The target is human RING finger and SPRY domain-containing protein 1 (RSPRY1).

Target sequence: LFLKEGRQLTYEKVNLSSIRAMLNSNDVSEYLKISPHGLEARCDASSFESVRCTFCVDAGVWYYEVTVVTSGVMQIGWATRDSKFLNHEGYGIGDDEYSCAYDGCRQLIWYNARSKPHIHPCWKEGDTVGFLLDLNEKQMIFFLNGNQLPPEKQVFSSTVSGFFAAASFMSYQQCEFNFGAKPF

Starting antibody Fv, numbered sequentially along each chain: VH: QVQLQESGPGLVKPSQTLSLTCSFSGFSLSTEGVYVGWIRQPSGKGLEWLAHIDWDDYTYYNPSLKSRLTISKDTSKNQVSLKITSVTAADTAVYFCARSPHWNYYFDPWGQGTLVTVSS VL: DIQMTQSTSSLSASVGDRVTITCRASQSIYSYLNWYQQKPGKAVKLLIYWASTLQSGVPSRFSGSGSGTDYTLTISSLQQEDFATYFCQQSYDDPYTFGQGTKLEIK

In silico complex, binder last:
Amino acid sequence: LFLKEGRQLTYEKVNLSSIRAMLNSNDVSEYLKISPHGLEARCDASSFESVRCTFCVDAGVWYYEVTVVTSGVMQIGWATRDSKFLNHEGYGIGDDEYSCAYDGCRQLIWYNARSKPHIHPCWKEGDTVGFLLDLNEKQMIFFLNGNQLPPEKQVFSSTVSGFFAAASFMSYQQCEFNFGAKPF
Amino acid sequence: QVQLQESGPGLVKPSQTLSLTCSFSGFSLSTEGVYVGWIRQPSGKGLEWLAHIDWDDYTYYNPSLKSRLTISKDTSKNQVSLKITSVTAADTAVYFCARSPHWNYYFDPWGQGTLVTVSS
Amino acid sequence: DIQMTQSTSSLSASVGDRVTITCRASQSIYSYLNWYQQKPGKAVKLLIYWASTLQSGVPSRFSGSGSGTDYTLTISSLQQEDFATYFCQQSYDDPYTFGQGTKLEIK
């Protein structure tokens, strides 16, 4: 997590150890497996399984990263508390008006169950995916290995609450989250 | 075959509202996938994006002109309309409508354009 | 707003020439750059999107390149029908702005 300012990108790390920034095992769909450290998730079920992180942000500029462990279909981004996990209906993060997600397998951005292509290549194992939420400018920016996409703005027209980092996983998909404990 | 055609008043007096209609065929604005937008070109000058509208009625406007612009659609007639209020001589231009994909805001195809002159 | 600058407003060339037209953005636009051709009395035609992807039906003598803030359109062997005005346009952030154009004329 960091703040951007001035002519040079300036980072301020927020210490989240007292909050235990991790995936929330109490805010997860039925069949998603979460590692003991709370930073890695894997789906071994046939349904599209989802999770939110433990912290909700409603002001400022926030950033987290994901390491792609498997290169299949995942929808990773930001969701409010109003986003619902409809895992048996095939709906994940980005499939309602309360969430927006990056899909590096199919090269899509998801919002309100609508998709659009993006210019990034398909993600590969070991790739770093970045997720920026700018609550000052009301925009979300997705990165693949430091290369950013156009800002996403539509999700802010429907939201009145704060955002959580969130993700959805197709069968056998896995990734590792970095909420700032490791350098970006 | 995708086609778009603009129609408008030709001549508009200053301070009035300019109304333009884009009629299109070969695609529909009732389902996901495309936008219809408006671009203008003053004589001998460059192109200026004005607005576009999507299949879910989300509207997008050039911020410098937003207070004067209204874009709307009639999906059953395959038409998109643009209104520009309080026109001046600076609004004299050729007005084009064009299709744009929802994943990249390029424009293809374009209509032939319609000239609108603002003059007393 | 992202300003798009085409530093050359007019360019003279002969049939068979290799022609390069440049476009500069006021900030990085991450290859969200499109090229158009406009001839008098004709509809504007898309040539290239995403900086380097050739639109269907556009001759292979047209190509695009560039990244960050600096982009180019190249015509490898100029044909009679290529004399036109060429515009770049960024599709990275609204308003989706155009360069002022480069007119390509017969020498």

Every structure and outcome here comes from computation rather than measurement.

The first variant has tyrosine in place of heavy Glu32 in CDR-H1, plus glycine in place of heavy Asn104 and serine in place of heavy Pro109 in CDR-H3. Predicted affinity rises, and this becomes the baseline. The glutamate only grazes target Arg114 and Ser115, whereas the tyrosine hydrogen-bonds to Ser115's side chain and backbone. Heavy Trp103 takes over a Ser115 backbone bond from heavy His102, and heavy Tyr105 gains one to target Pro117. Neither CDR-H3 mutation makes steady contact, but they may let the loop resettle, so credit cannot be assigned.

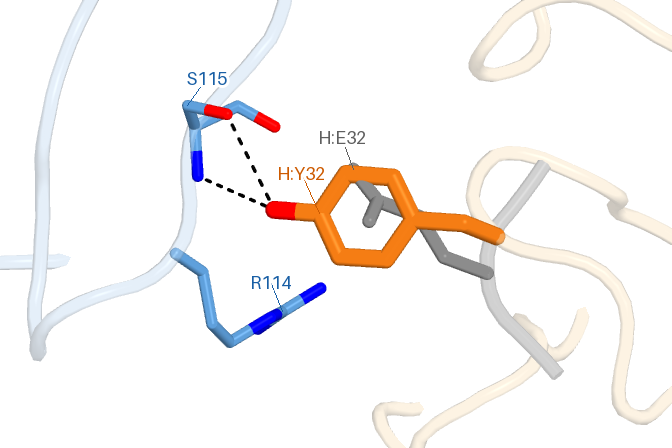
Tyrosine (orange) in place of heavy Glu32 (gray), with target Arg114 and Ser115 (blue) and the old binder overlaid on the new pose. In every panel, a dashed line is a polar contact in that particular model; only those that persist from model to model count as bonds in the text.

With glutamate in place of heavy Tyr32, tryptophan in place of heavy Tyr106 (CDR-H3) and arginine in place of light Tyr30 (CDR-L1), predicted binding is probably weaker, so the baseline stays. Heavy 32 loses its hydrogen bonds, and heavy 106 has no steady contact either way. Light Tyr30 lies against target Gln148 and hydrogen-bonds to it, while the flexible arginine merely brushes that loop, a plausible cost.

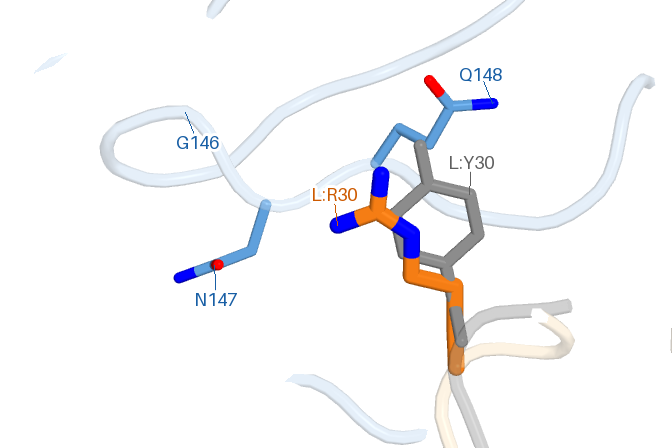
Arginine in place of light Tyr30, with target Gly146, Asn147 and Gln148.

Glutamate in place of heavy Tyr32, paired with tyrosine in place of heavy His102 (CDR-H3), is favored by the calculation and carried forward. Both rings at 102 rest on target Pro117, though the larger tyrosine may cover it better. The gain comes despite heavy 32 giving up its bonds to target Ser115, suggesting those are dispensable.

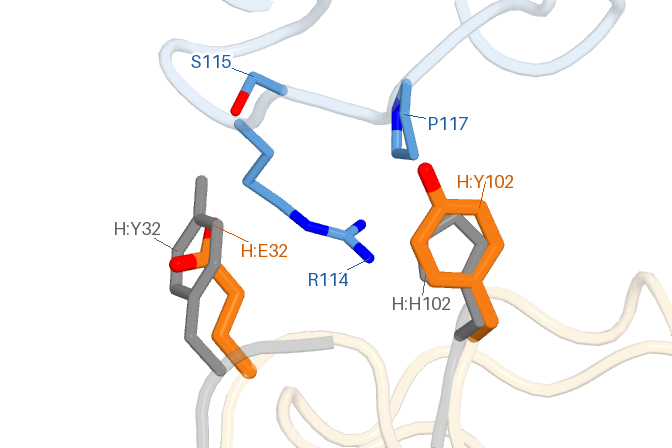
Glutamate in place of heavy Tyr32 and tyrosine in place of heavy His102, with target Arg114, Ser115 and Pro117.

Next come tryptophan in place of heavy Tyr35 (CDR-H1) and, in CDR-L2, arginine in place of light Leu54 and glutamate in place of light Gln55. Predicted affinity falls, and the variant is dropped. None of these positions steadily touches the target before or after, so the contacts offer no explanation.

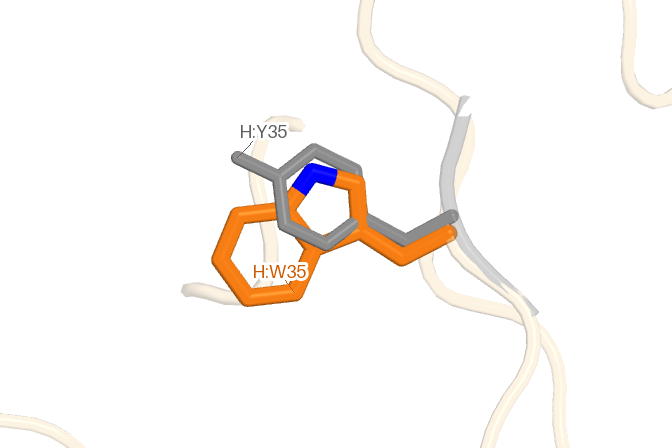
Tryptophan in place of heavy Tyr35.

Isoleucine in place of heavy Tyr102, glutamine in place of heavy Tyr105 and arginine in place of light Tyr92 (CDR-L3) make predicted binding far weaker. The baseline holds. This variant cannot be placed reliably, so only the old contacts are informative. Light Tyr92 hydrogen-bonds to target Gln148 and the Leu149 backbone while lying across Leu149, Pro150 and Pro151, and both heavy tyrosines sit by target Pro117. Removing rings from both proline patches probably costs too much close packing.

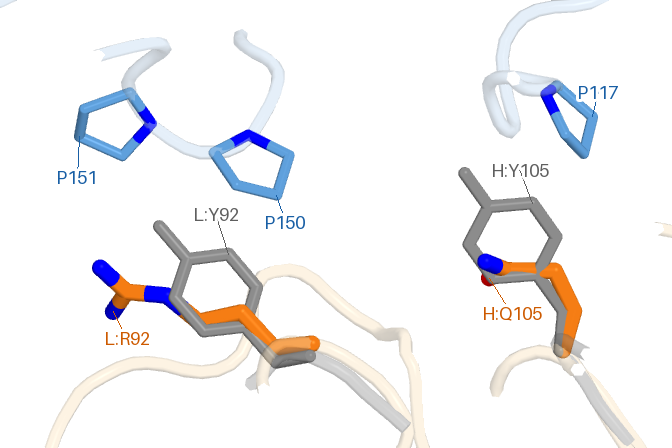
Arginine in place of light Tyr92 and glutamine in place of heavy Tyr105, with target Pro117, Pro150 and Pro151 and the old binder overlaid on the new pose.

Another variant combines histidine in place of heavy Tyr106, asparagine in place of light Ser28 (CDR-L1) and threonine in place of light Ser91 (CDR-L3). The calculation strongly disfavors it, and it is discarded. None of the original residues has a steady target contact, yet no dependable binding arrangement emerges. Disturbed packing beneath the loops is one possibility.

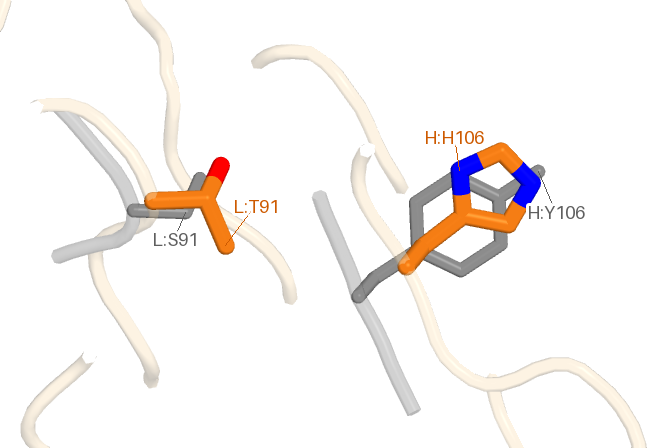
Histidine in place of heavy Tyr106 and threonine in place of light Ser91.

With tryptophan in place of heavy Tyr106, arginine in place of light Leu54 and glutamate in place of light Gln55, predicted affinity rises slightly, and all three join the baseline. None engages the target directly, but heavy Tyr105 now packs against target Pro117, and light Tyr32 gains a hydrogen bond to the target Ile119 backbone. The bulkier tryptophan may brace these residues. Since the same light mutations accompany heavy Trp35 in the earlier variant, that tryptophan now looks like the likelier liability there.

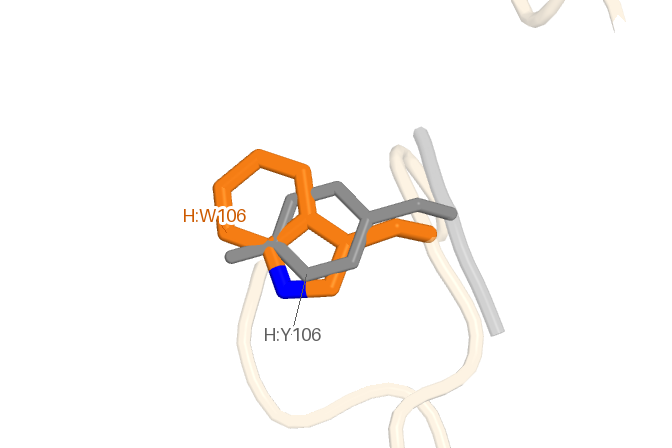
Tryptophan in place of heavy Tyr106.

Valine in place of light Tyr32 (CDR-L1), on its own, weakens predicted binding and is not kept. Valine still meets target Pro150 but loses the packing and backbone hydrogen bond at Ile119, while heavy Tyr105 stops packing against target Pro117. Spanning the two target loops apparently takes tyrosine's length and hydroxyl.

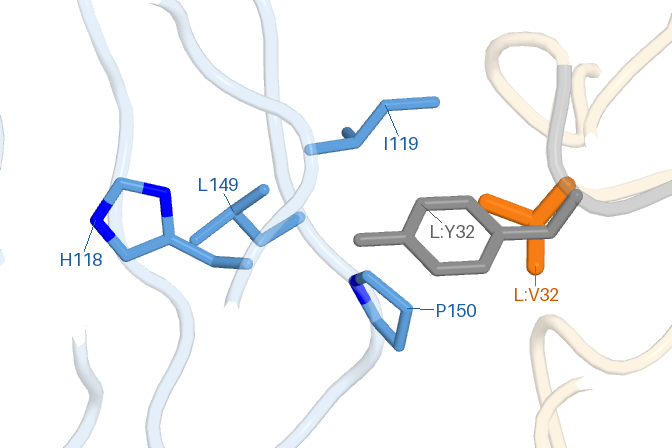
Valine in place of light Tyr32, with target His118, Ile119, Leu149 and Pro150.

Within CDR-H3, take aspartate in place of heavy Tyr105, alanine in place of heavy Trp106 and isoleucine in place of heavy Ser109. Predicted affinity falls sharply, leaving the baseline unchanged. Aspartate keeps neither the tyrosine's packing against target Pro117 nor its backbone bond there. Heavy Tyr102 also leaves that proline, and light Tyr32 loses its hydrogen bond. New contacts with target Tyr111, Leu149 and Gln154 do not compensate. A small charged group suits a proline face poorly, and alanine may remove support, but the effects are not separated.

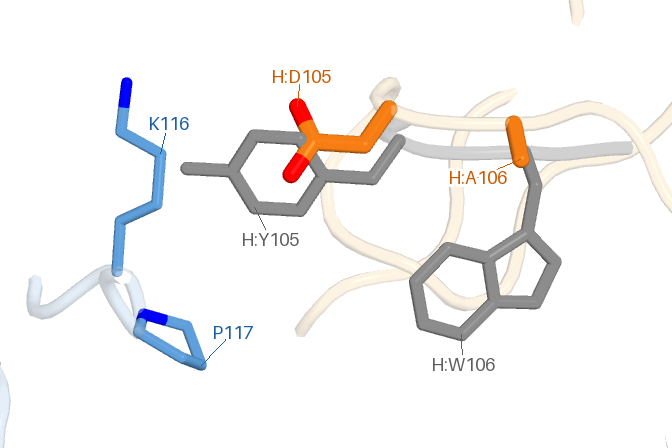
Aspartate in place of heavy Tyr105 and alanine in place of heavy Trp106, with target Lys116 and Pro117.

Histidine in place of heavy Tyr102, lysine in place of light Ser31 (CDR-L1) and tyrosine in place of light Thr53 (CDR-L2) leave predicted binding about the same, and the baseline stands. Heavy 102 loses its contact with target Pro117, light 31 still only skims target Ile119, and light 53 stays unengaged. Either the lost contact is a modest one or the other mutations offset it.

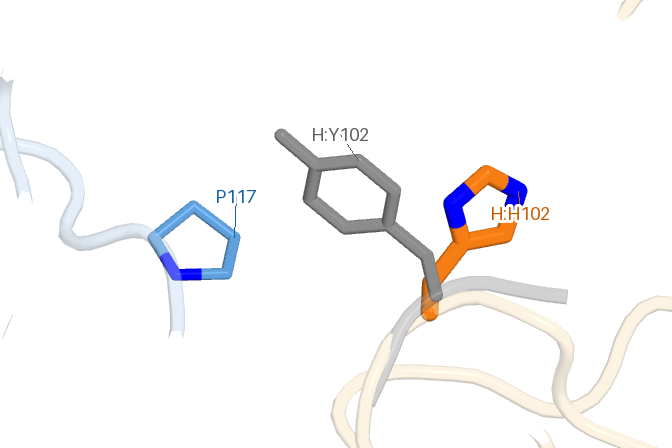
Histidine in place of heavy Tyr102, with target Pro117.

Asparagine in place of heavy Ser100 with tyrosine in place of heavy Trp106, both in CDR-H3, is disfavored by the calculation and set aside. Neither position holds the target, but heavy Tyr105's packing and light Tyr32's hydrogen bond disappear. These are the very contacts that arrive with Trp106, which supports a bracing role, although the asparagine could also contribute.

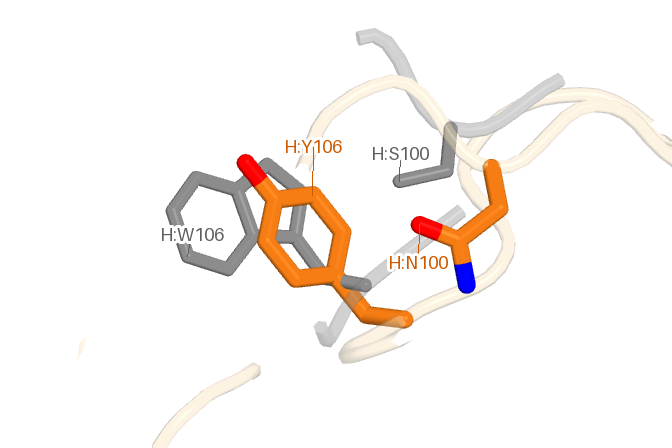
Asparagine in place of heavy Ser100 and tyrosine in place of heavy Trp106.

With arginine in place of light Thr53 as the sole mutation, predicted binding is slightly stronger, and the baseline adopts it. Neither side chain has a persistent target partner, so the contacts leave this small gain unexplained.

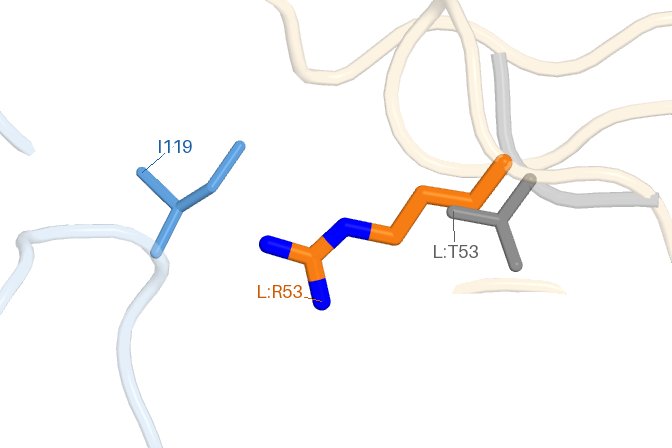
Arginine in place of light Thr53, with target Ile119.

Glutamate in place of heavy Asp54 (CDR-H2) brings a large fall in predicted affinity, so aspartate stays. Its salt bridge to target Arg114 gives way to a hydrogen bond with target Gln154. Heavy Tyr58 also loses its bond to target Asn112 and its packing against Gln154. The charge is identical, so the extra methylene probably pushes the carboxylate out of position in a closely fitted site.

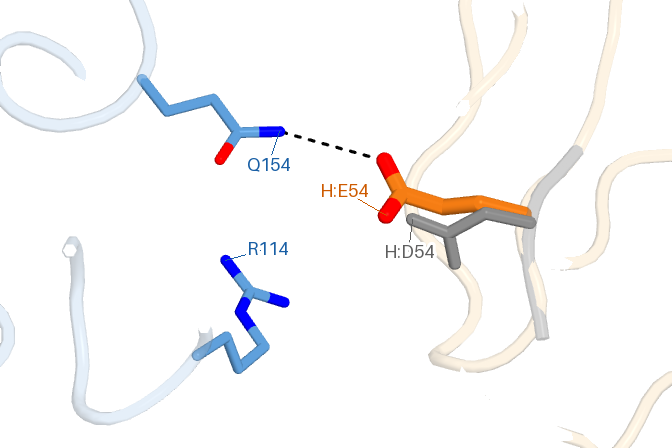
Glutamate in place of heavy Asp54, with target Arg114 and Gln154.

A further variant carries histidine in place of heavy Tyr102, tyrosine in place of light Arg53 and histidine in place of light Glu55. Predicted binding is weaker, and none is retained. Heavy His102 keeps the contact with target Pro117, and the light positions remain unengaged, but heavy Tyr58 and Tyr60 both lose contacts with target Gln154. That suggests a small shift of the antibody, which cannot be traced to one mutation.

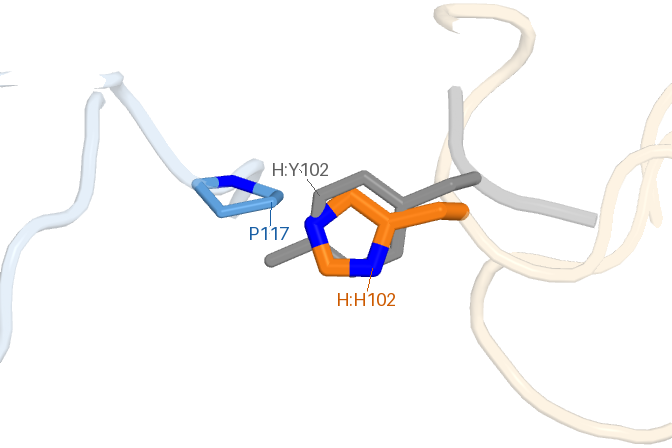
Histidine in place of heavy Tyr102, with target Pro117.

Putting leucine back in place of light Arg54 leaves predicted affinity essentially level, and the baseline keeps arginine. Neither residue makes steady contact, so this arginine probably adds little to the trio it arrives in.

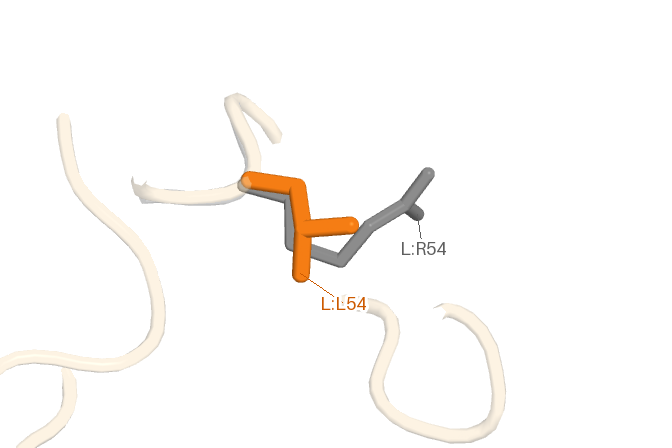
Leucine in place of light Arg54.

For lysine in place of light Ser28 and threonine in place of light Arg53, the calculation shows no real preference, and the baseline remains. Neither site engages the target, though heavy Tyr58 loses its packing against target Gln154. This fits a marginal role for light Arg53.

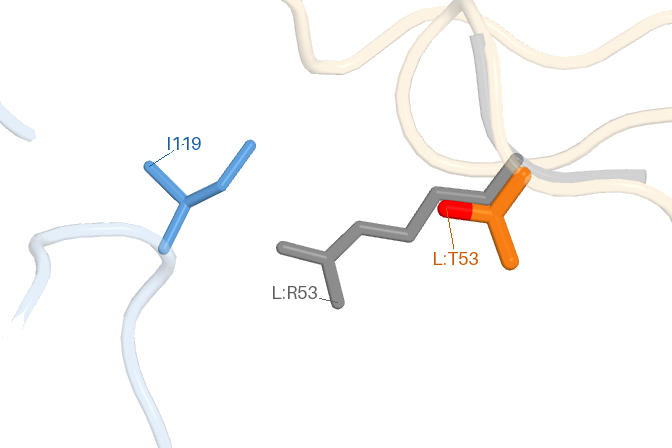
Threonine in place of light Arg53, with target Ile119.

Tryptophan in place of heavy Tyr102, tyrosine in place of heavy Trp103 and valine in place of light Asp93 (CDR-L3) give much weaker predicted binding and are rejected. The new complex is too uncertain to interpret. In the baseline, both heavy rings meet target Pro117, with Trp103 also lying against target Lys116 and bonding to the Ser115 backbone. Light Asp93 touches target Pro151 and forms a salt bridge with Lys153. Valine cannot make that bridge, and the swapped rings may fit poorly, so either could be responsible.

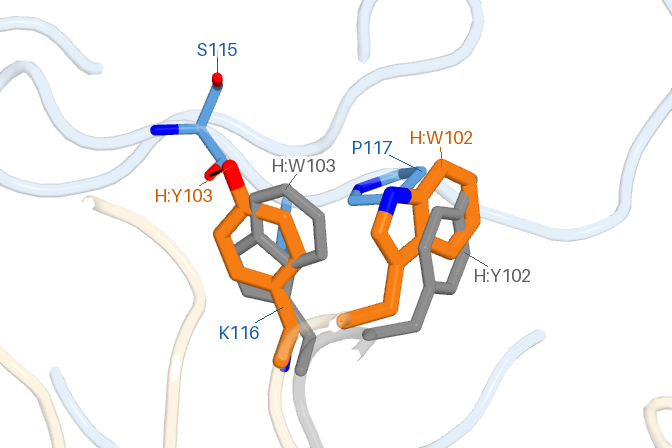
Tyrosine in place of heavy Trp103 and tryptophan in place of heavy Tyr102, with target Ser115, Lys116 and Pro117.

The best design overall carries heavy Tyr102, Gly104, Trp106 and Ser109 with light Arg53, Arg54 and Glu55. Its interface is confidently modelled, and its predicted binding is far stronger than the starting antibody's.

Final sequence: VH: QVQLQESGPGLVKPSQTLSLTCSFSGFSLSTEGVYVGWIRQPSGKGLEWLAHIDWDDYTYYNPSLKSRLTISKDTSKNQVSLKITSVTAADTAVYFCARSPYWGYWFDSWGQGTLVTVSS VL: DIQMTQSTSSLSASVGDRVTITCRASQSIYSYLNWYQQKPGKAVKLLIYWASRRESGVPSRFSGSGSGTDYTLTISSLQQEDFATYFCQQSYDDPYTFGQGTKLEIK

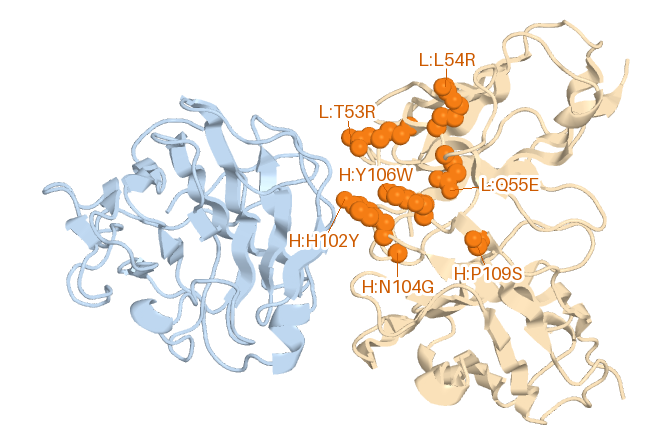
The final complex, with the target pale blue, the binder pale orange and side chains that differ from the start as orange spheres.

The predictions favor aromatic rings over this target's prolines and acids beside its basic residues. Heavy Tyr102, Trp103 and Tyr105 gather around target Pro117, the latter two also hydrogen-bonding to backbone. Light Tyr30, Tyr32 and Tyr92 combine packing and hydrogen bonds across target Ile119 and the stretch from Asn147 to Pro151, while light Trp50 covers target His118 and Ile119. Heavy Asp54 and Asp56 pair with target Arg114, flanked by heavy Trp55 and Tyr58, and heavy Tyr60 bonds to target Gln154. Light Asp93 and Asp94 pair with target Lys153. Behind these contacts, tryptophan at heavy 106 appears to be useful support.

The calculation disfavors lengthening heavy Asp54 to glutamate, shrinking light Tyr32 to valine, and combinations that strip several rings from the CDR3 loops. Light 53 and 54 look comparatively tolerant, but a lack of target contact does not by itself make a position safe to mutate.